Edits to a nanobody against phosphatidylethanolamine-binding protein 1

The target is phosphatidylethanolamine-binding protein 1 from Pancrustacea: MPNIHWNPVVGNYYTLMMVDPDAPSRSDPKFREWRHWLVGNIPGSDASQGETLTAYAGSTPPKGTGLHRYVLLVYKQPGKLTFDEPTLSSTSGKGRGNFSAKKFAAKYKLDLIAGNFFQAQS

The starting nanobody, numbered sequentially along its chain, is: QVQLQESGGGLVQAGGSLRLSCTYSGQYSNILELGWFRQAPGKERETVATINRFEPETQYADAVKGRFTISRDNAKDTVYLEMNSLKPEDTAVYYCASLDLLSYRGEFDNWGQGTQVTVSS

Modelled complex:
Amino acid sequence: MPNIHWNPVVGNYYTLMMVDPDAPSRSDPKFREWRHWLVGNIPGSDASQGETLTAYAGSTPPKGTGLHRYVLLVYKQPGKLTFDEPTLSSTSGKGRGNFSAKKFAAKYKLDLIAGNFFQAQS
Amino acid sequence: QVQLQESGGGLVQAGGSLRLSCTYSGQYSNILELGWFRQAPGKERETVATINRFEPETQYADAVKGRFTISRDNAKDTVYLEMNSLKPEDTAVYYCASLDLLSYRGEFDNWGQGTQVTVSS
């Protein structure tokens, strides 16, 4: 897990996401971006206090697919939001592929305030 | 589109110092990293140093460790390269570049025009 830090302001809300832009592989990323985690309406720095839209799915890439990036992003929200998104469970990959972090951020007017990534392969 | 503008290059004697600056503008909200790269005549472009835009993480090429320092001032949308103990081998065009969060293959995908650094013996 890479270092990612922010200084929450009382009354503000935050969105945290983790995406893999190298799905299914970096050389042929036809499912980019794969949504591993998405939590909105975080009132501080503890994601467990937020609204989970995409349950955390581990950063263990499929064997033989090479090196994958796992990009962790934190956004400041313009206020508390109502998300028009399906909720994705931890036990399903359905709906996780072809995510666009940029389009999601534009849709909800999110302001990027922290970001880092790490790489893994199996 | 992100725009990057380098400055601070020039002619300096071996053992001398220079400070390069790079300002970024345009649609830079999705930059995760900034970096300095260099290309000497007849050689491939190489990484000199990179810095995370948000975290205090930096990386340096072995050839410049202890001599060069990358830093940033996010209030001024500027990244710097402090170059000390310069050697003739450091002669190159130096480029500023940025890494977008959606960059294919993890490659730096926006580049400045470059600034010439010449170190005489």
């Amino acid at each position: 897990m890479p270092n990612i830090h922010w200084n929450p302001v009382v009354g503000n809300y935050y969105t945290l996401m983790m995406v893999d832009p190298d799905a299914p592989s970096r050389s042929d990323p036809k499912f980019r971006e794969w949504r591993h985690w998405l939590v909105g309406n975080i009132p501080g720095s503890d994601a467990s206090q937020g609204e989970t839209l995409t349950a955390y799915a581990g950063s263990t890439p499929p064997k033989g697919t090479g090196l994958h990036r796992y990009v962790l992003l934190v956004y400041k929200q313009p206020g508390k939001l109502t998300f028009d998104e399906p909720t994705l469970s931890s036990t399903s990959g359905k709906g996780r592929g072809n995510f666009s972090a940029k389009k999601f951020a534009a849709k909800y007017k999110l302001d990027l305030i922290a970001g880092n990534f790490f790489q893994a392969q199996s | 589109q992100v725009q990057l503008q380098e400055s601070g290059g020039g002619l300096v004697q071996a053992g001398g110092s220079l400070r390069l600056s790079c300002t970024y503008s345009g649609q830079y909200s999705n930059i995760l990293e900034l970096g300095w790269f260099r290309q000497a005549p007849g050689k491939e472009r190489e990484t000199v140093a990179t810095i995370n835009r948000f975290e205090p993480e930096t990386q340096y090429a072995d050839a410049v460790k202890g001599r060069f320092t990358i830093s940033r001032d996010n209030a001024k949308d500027t990244v710097y390269l402090e170059m000390n103990s310069l050697k003739p081998e450091d002669t190159a065009v130096y480029y500023c570049a940025s890494l977008d969060l959606l960059s294919y293959r993890g490659e730096f995908d926006n580049w400045g025009q470059g600034t010439q650094v010449t170190v005489s013996s």

All structures and outcomes here are computed predictions, and none comes from an assay.

With the binder edits asparagine 30 to threonine, isoleucine 31 to leucine and tyrosine 104 to arginine, the modelled complex seems more tightly bound than with the starting design. The pose shifts. In CDR1, Thr30 retains contact with target Lys102 and adds Leu73, Leu31 grazes target Leu112, and Ser29 gains a backbone hydrogen bond to target Tyr75. In CDR3, Arg104 trades packing against target Pro29 and Arg32 for a backbone hydrogen bond to Arg69, despite lying near the like charge of Arg32. Binder Leu101 gains contact with target Val71 and Gly115, while binder Asn52 loses its hydrogen bonds. The edits, whose effects cannot be separated, carry forward as the reference.

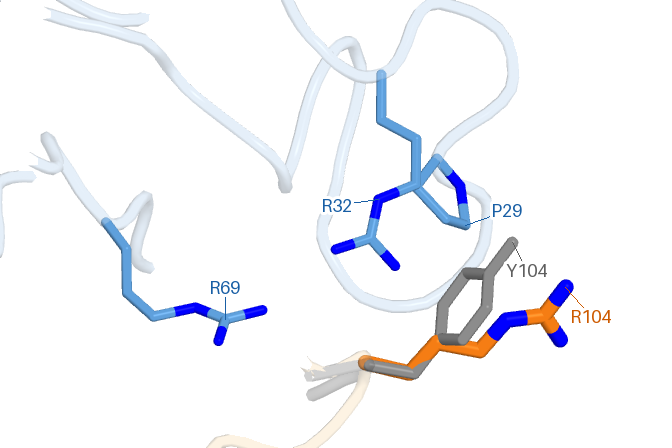
Tyrosine 104 to arginine near target Pro29, Arg32 and Arg69, with the old side chain gray, the new one orange and target residues blue. Each close-up shows one of several predicted models, with close polar atoms joined by dashes; the description keeps to bonds found in a majority of the models.

Changing glutamate 33 to arginine and leucine 101 to phenylalanine is predicted to make a tighter binder than the reference. Phe101 keeps the leucine's contacts with target Val71, Gly115 and Asn116, and adds Leu73, Phe117 and a backbone hydrogen bond to Arg69. The ring probably covers this largely nonpolar strand surface more fully. Binder position 33 makes no lasting contact before or after, although an indirect contribution is possible. This variant becomes the reference.

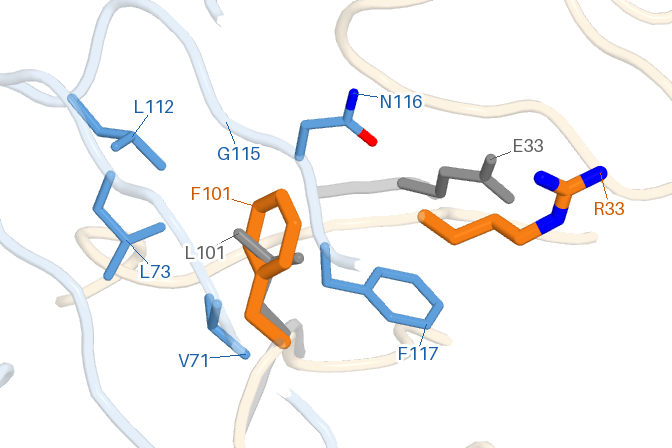
Leucine 101 to phenylalanine and glutamate 33 to arginine, with target Val71, Leu73 and Phe117.

The variant with serine 103 to tryptophan, arginine 104 to histidine and glycine 106 to glutamate is a weaker predicted binder than the reference. Trp103 exchanges a backbone hydrogen bond to target Arg69 for packing against Arg26, Arg69 and Phe117, while binder His104 and Glu106 find no stable partner. The pose shifts, and Phe101 loses target Leu73, Gly115 and Asn116, suggesting that the added bulk displaces more useful packing.

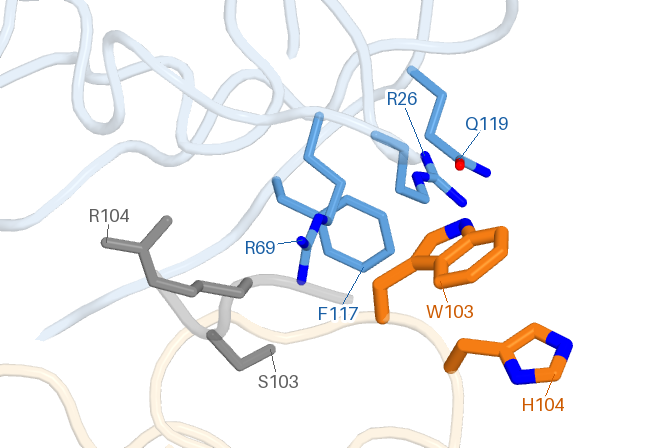
Serine 103 to tryptophan and arginine 104 to histidine near target Arg26, Arg69 and Phe117, with the old binder laid onto the new pose.

For phenylalanine 54 to tyrosine, leucine 102 to proline and glycine 106 to asparagine, predicted binding is greatly weakened relative to the reference. No reliable pose emerges. In the reference, Leu102 rests against target Pro21, Glu33 and Val71 and forms a backbone hydrogen bond to Arg32. Proline, which restricts the backbone and lacks an amide hydrogen, may disrupt that arrangement. The tyrosine could also disturb CDR2 packing against target Leu112, Ile113 and Ala114.

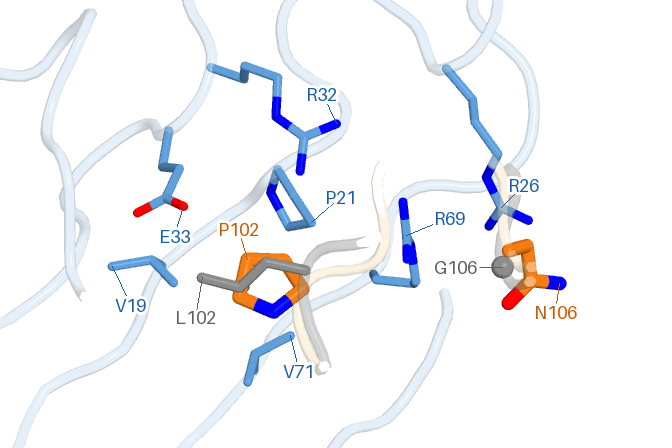
Leucine 102 to proline and glycine 106 to asparagine, laid onto the earlier pose near target Pro21, Arg32 and Arg69.

Against the target, the variant with arginine 53 to leucine and leucine 102 to glutamate is predicted to perform far worse than the reference. It cannot be placed with confidence. Binder Arg53 only brushes target Leu112 in the reference, so the likelier cause is Glu102, which would put a negative charge beside target Glu33 and the nonpolar Pro21 and Val71.

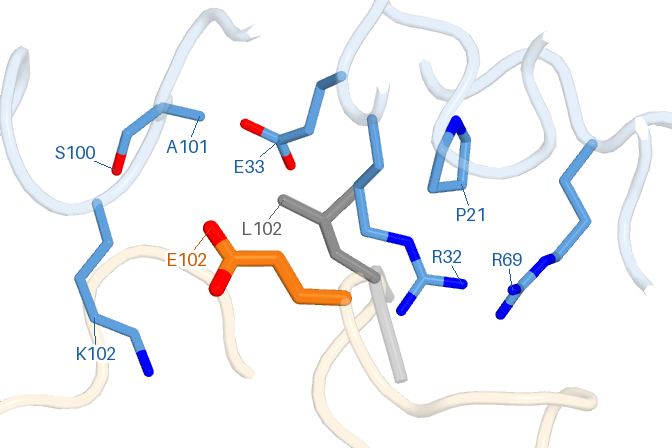
Leucine 102 to glutamate, with target Pro21, Arg32 and Glu33.

Glutamine 27 to tyrosine, serine 29 to phenylalanine and serine 103 to tyrosine together yield a far looser predicted binder than the reference. The pose is unresolved. Both serines form backbone hydrogen bonds in the reference, to target Tyr75 and Arg69 respectively, while binder Gln27 skims target Ala106. Aromatic rings might obstruct these close approaches.

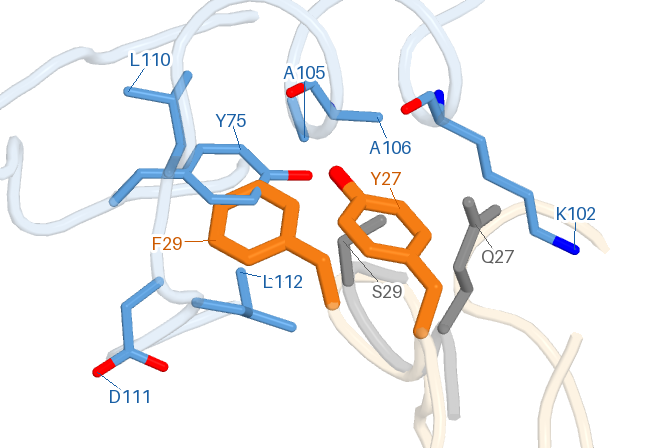
Serine 29 to phenylalanine and glutamine 27 to tyrosine, laid onto the earlier pose near target Tyr75 and Ala106.

With leucine 32 to methionine, phenylalanine 101 to leucine and arginine 105 to serine, the modelled complex seems more loosely bound than the reference. Leu101 keeps target Val71 and Gly115 but loses Leu73, Asn116, Phe117 and the bond to Arg69. Binder Met32 and Ser105 make no persistent contact, so the missing ring is the most plausible explanation.

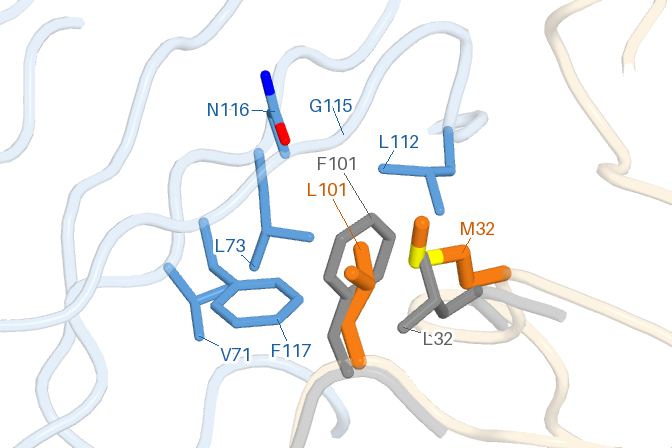
Phenylalanine 101 to leucine and leucine 32 to methionine, with target Val71, Leu73 and Phe117.

Changing tyrosine 28 to arginine, serine 29 to arginine and serine 103 to asparagine is expected to make a looser binder than the reference. Arg28, like the tyrosine, only grazes target Leu112. Arg29 keeps the bond to target Tyr75, packs against helical Ala105 and Ala106, and hydrogen bonds to the backbone of Ala105 and Leu110. Binder Asn103 adds a hydrogen bond to target Arg69. These apparent gains do not explain the result.

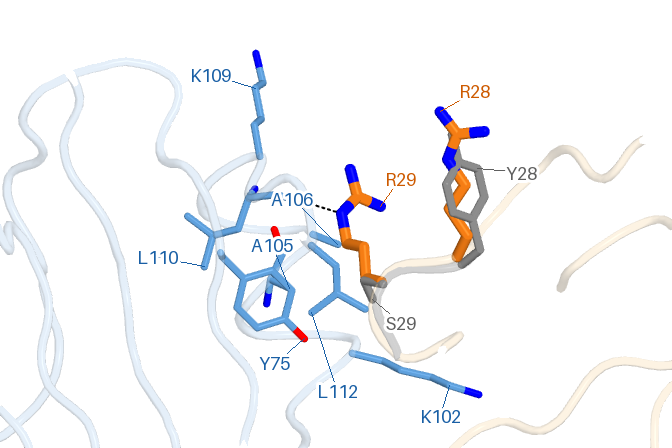
Serine 29 to arginine and tyrosine 28 to arginine, with target Tyr75, Ala105 and Leu112.

The variant with threonine 30 to asparagine, leucine 34 to methionine and phenylalanine 101 to leucine is a far weaker predicted binder than the reference. It has no dependable pose. Binder Leu34 has no steady partner in the reference, so the loss may come from altering both Thr30, against target Lys102, and Phe101, against the target strands.

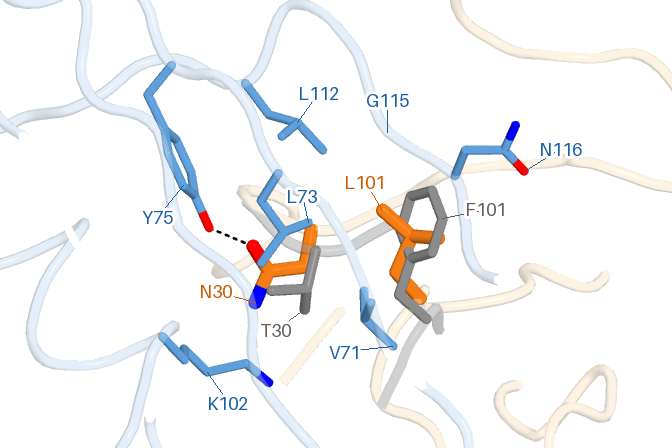
Phenylalanine 101 to leucine and threonine 30 to asparagine, with target Val71, Leu73 and Lys102.

For serine 29 to glycine, phenylalanine 101 to arginine and arginine 104 to alanine, computed binding falls far below that of the reference. The placement is uncertain, but Arg101 would bring a charge onto the nonpolar target residues Val71 and Leu73. Ala104 may also forfeit packing against target Arg32, and glycine may make CDR1 more flexible.

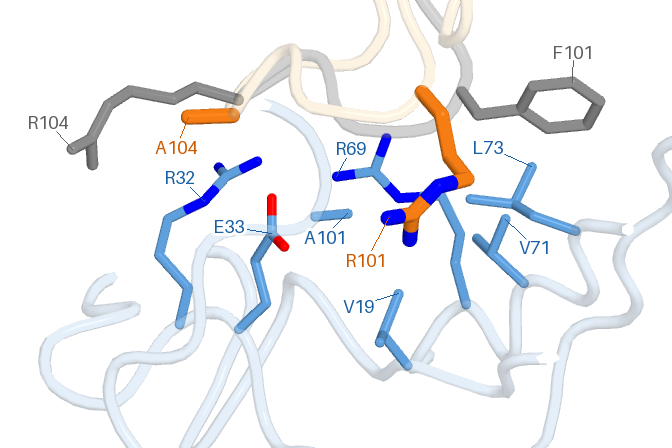
Phenylalanine 101 to arginine and arginine 104 to alanine, laid onto the earlier pose near target Arg32, Val71 and Leu73.

The variant with leucine 31 to isoleucine, phenylalanine 54 to tyrosine and phenylalanine 101 to glutamate is predicted to perform far worse than the reference. Again no trustworthy pose results. Burying a carboxylate against target Val71 and Leu73 would be costly, and that surface appears to suit neither charge, although the accompanying edits may share responsibility.

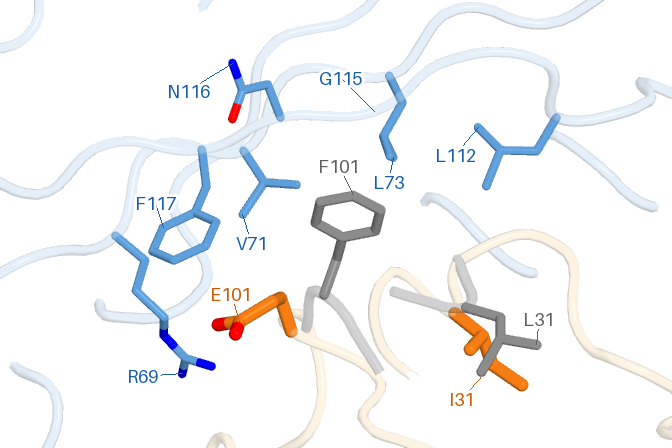
Phenylalanine 101 to glutamate and leucine 31 to isoleucine, with target Val71, Leu73 and Leu112.

Leucine 32 to glycine, leucine 34 to methionine and arginine 105 to phenylalanine together yield a tighter predicted binder than the reference. Gly32 and Met34 make no lasting contact, and Phe105 only brushes target Arg26 and Arg69. The main changes involve their neighbours. Binder Arg104 leaves the like-charged target Arg32 and hydrogen bonds to the loop backbone at target Arg26 and Ser27, while binder Ser103 gains a backbone hydrogen bond to target Arg32. Removing a positive charge near these arginines may help CDR3 settle, although no edit is tested alone. This variant becomes the reference.

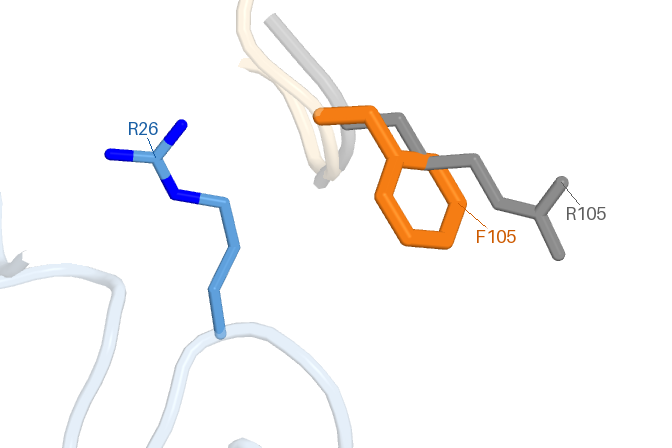
Arginine 105 to phenylalanine, with target Arg26.

With phenylalanine 101 to tryptophan, phenylalanine 105 to alanine and glycine 106 to threonine, the modelled complex seems far more loosely bound than the reference. Trp101 still covers target Val71, Leu73 and Gly115, binder Ala105 skims target Arg69, and Thr106 meets target Arg26. However, binder Arg104 loses its hydrogen bonds to target Arg26, Ser27 and Arg69, suggesting that the reshaped loop fits less well.

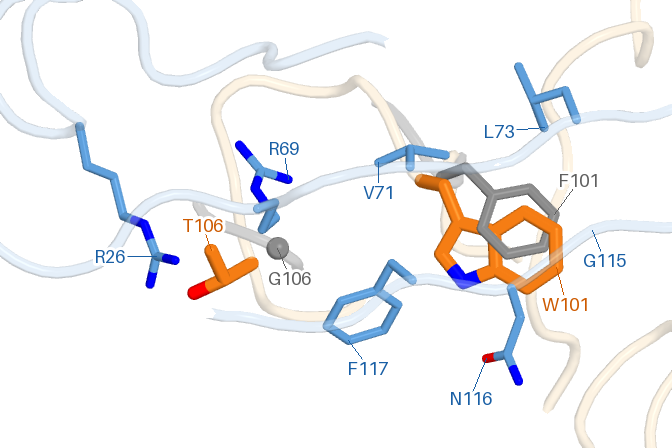
Phenylalanine 101 to tryptophan and glycine 106 to threonine, with target Arg26, Val71 and Leu73.

Changing leucine 31 to glutamine and serine 103 to tyrosine is expected to make a far looser binder than the reference. Gln31 remains peripheral, grazing target Lys102 and Leu112. Tyr103 keeps the backbone bond to target Arg69 but loses that to Arg32. Binder Leu102 and Arg104 also lose bonds, to target Arg32 and Arg26 respectively. The large ring may pry CDR3 from this target loop.

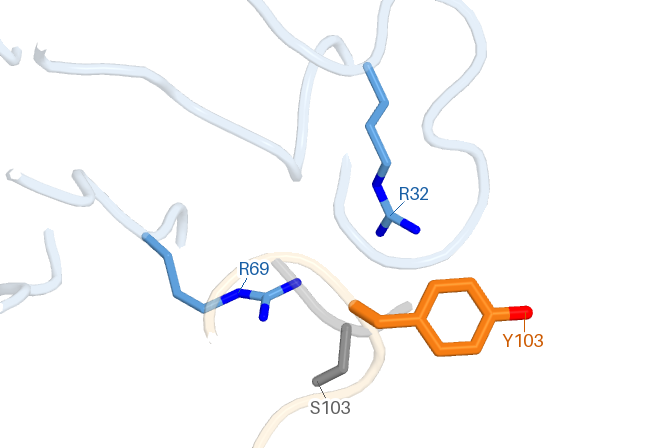
Serine 103 to tyrosine, with target Arg32 and Arg69.

The variant with tyrosine 28 to phenylalanine and aspartate 100 to glutamine is a far weaker predicted binder than the reference. Either ring at position 28 only skims target Leu112, whereas neutral Gln100 loses the salt bridge to target Lys102. Binder Thr30 also leaves that lysine, and Ser103 loses its bond to target Arg32. The charge pair probably anchors the surrounding interface.

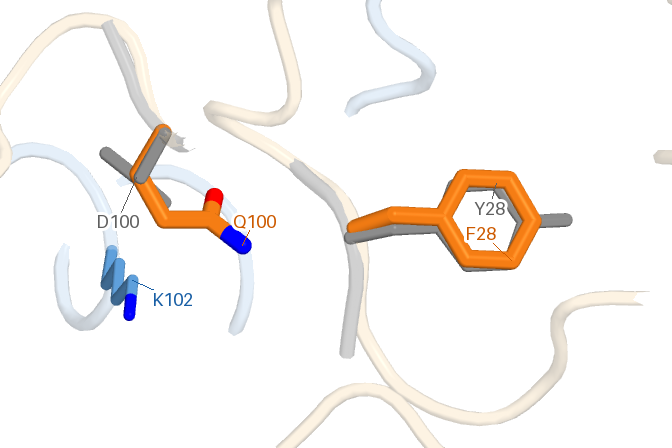
Aspartate 100 to glutamine and tyrosine 28 to phenylalanine, with target Lys102.

The best design overall carries Thr30, Leu31, Gly32, Arg33, Met34, Phe101, Arg104 and Phe105. It has a confidently modelled interface and is predicted to bind far better than the starting nanobody. Its sequence is: QVQLQESGGGLVQAGGSLRLSCTYSGQYSTLGRMGWFRQAPGKERETVATINRFEPETQYADAVKGRFTISRDNAKDTVYLEMNSLKPEDTAVYYCASLDFLSRFGEFDNWGQGTQVTVSS

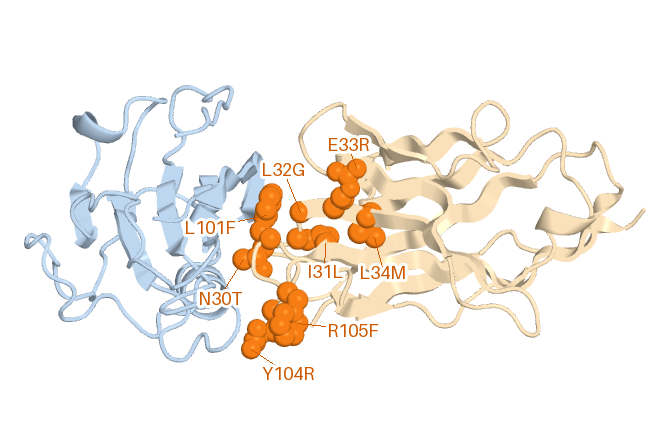
The whole final complex, with the target pale blue, the binder pale orange and side chains that differ from the start as orange spheres.

Against this target, the predictions favor an interface carried by binder positions 100 to 104 in CDR3. They favor an acidic residue at 100 facing target Lys102, phenylalanine at 101 over the strand surface around target Val71 and Leu73, and a nonpolar leucine at 102 against target Pro21 and Val71. A small serine at 103 suits backbone bonding to target Arg32 and Arg69, and arginine at 104 reaches the backbone of target Arg26 and Ser27. Support comes from binder Ser29 at target Tyr75, binder Thr30 at target Lys102, and binder Phe54 against target Leu112 to Ala114.

The predictions disfavor neutralizing binder position 100, placing a charge, leucine or tryptophan at 101, placing proline or glutamate at 102, and enlarging the serines at 29 and 103, even when this adds contacts. Because every variant combines edits, each of these preferences remains an inference.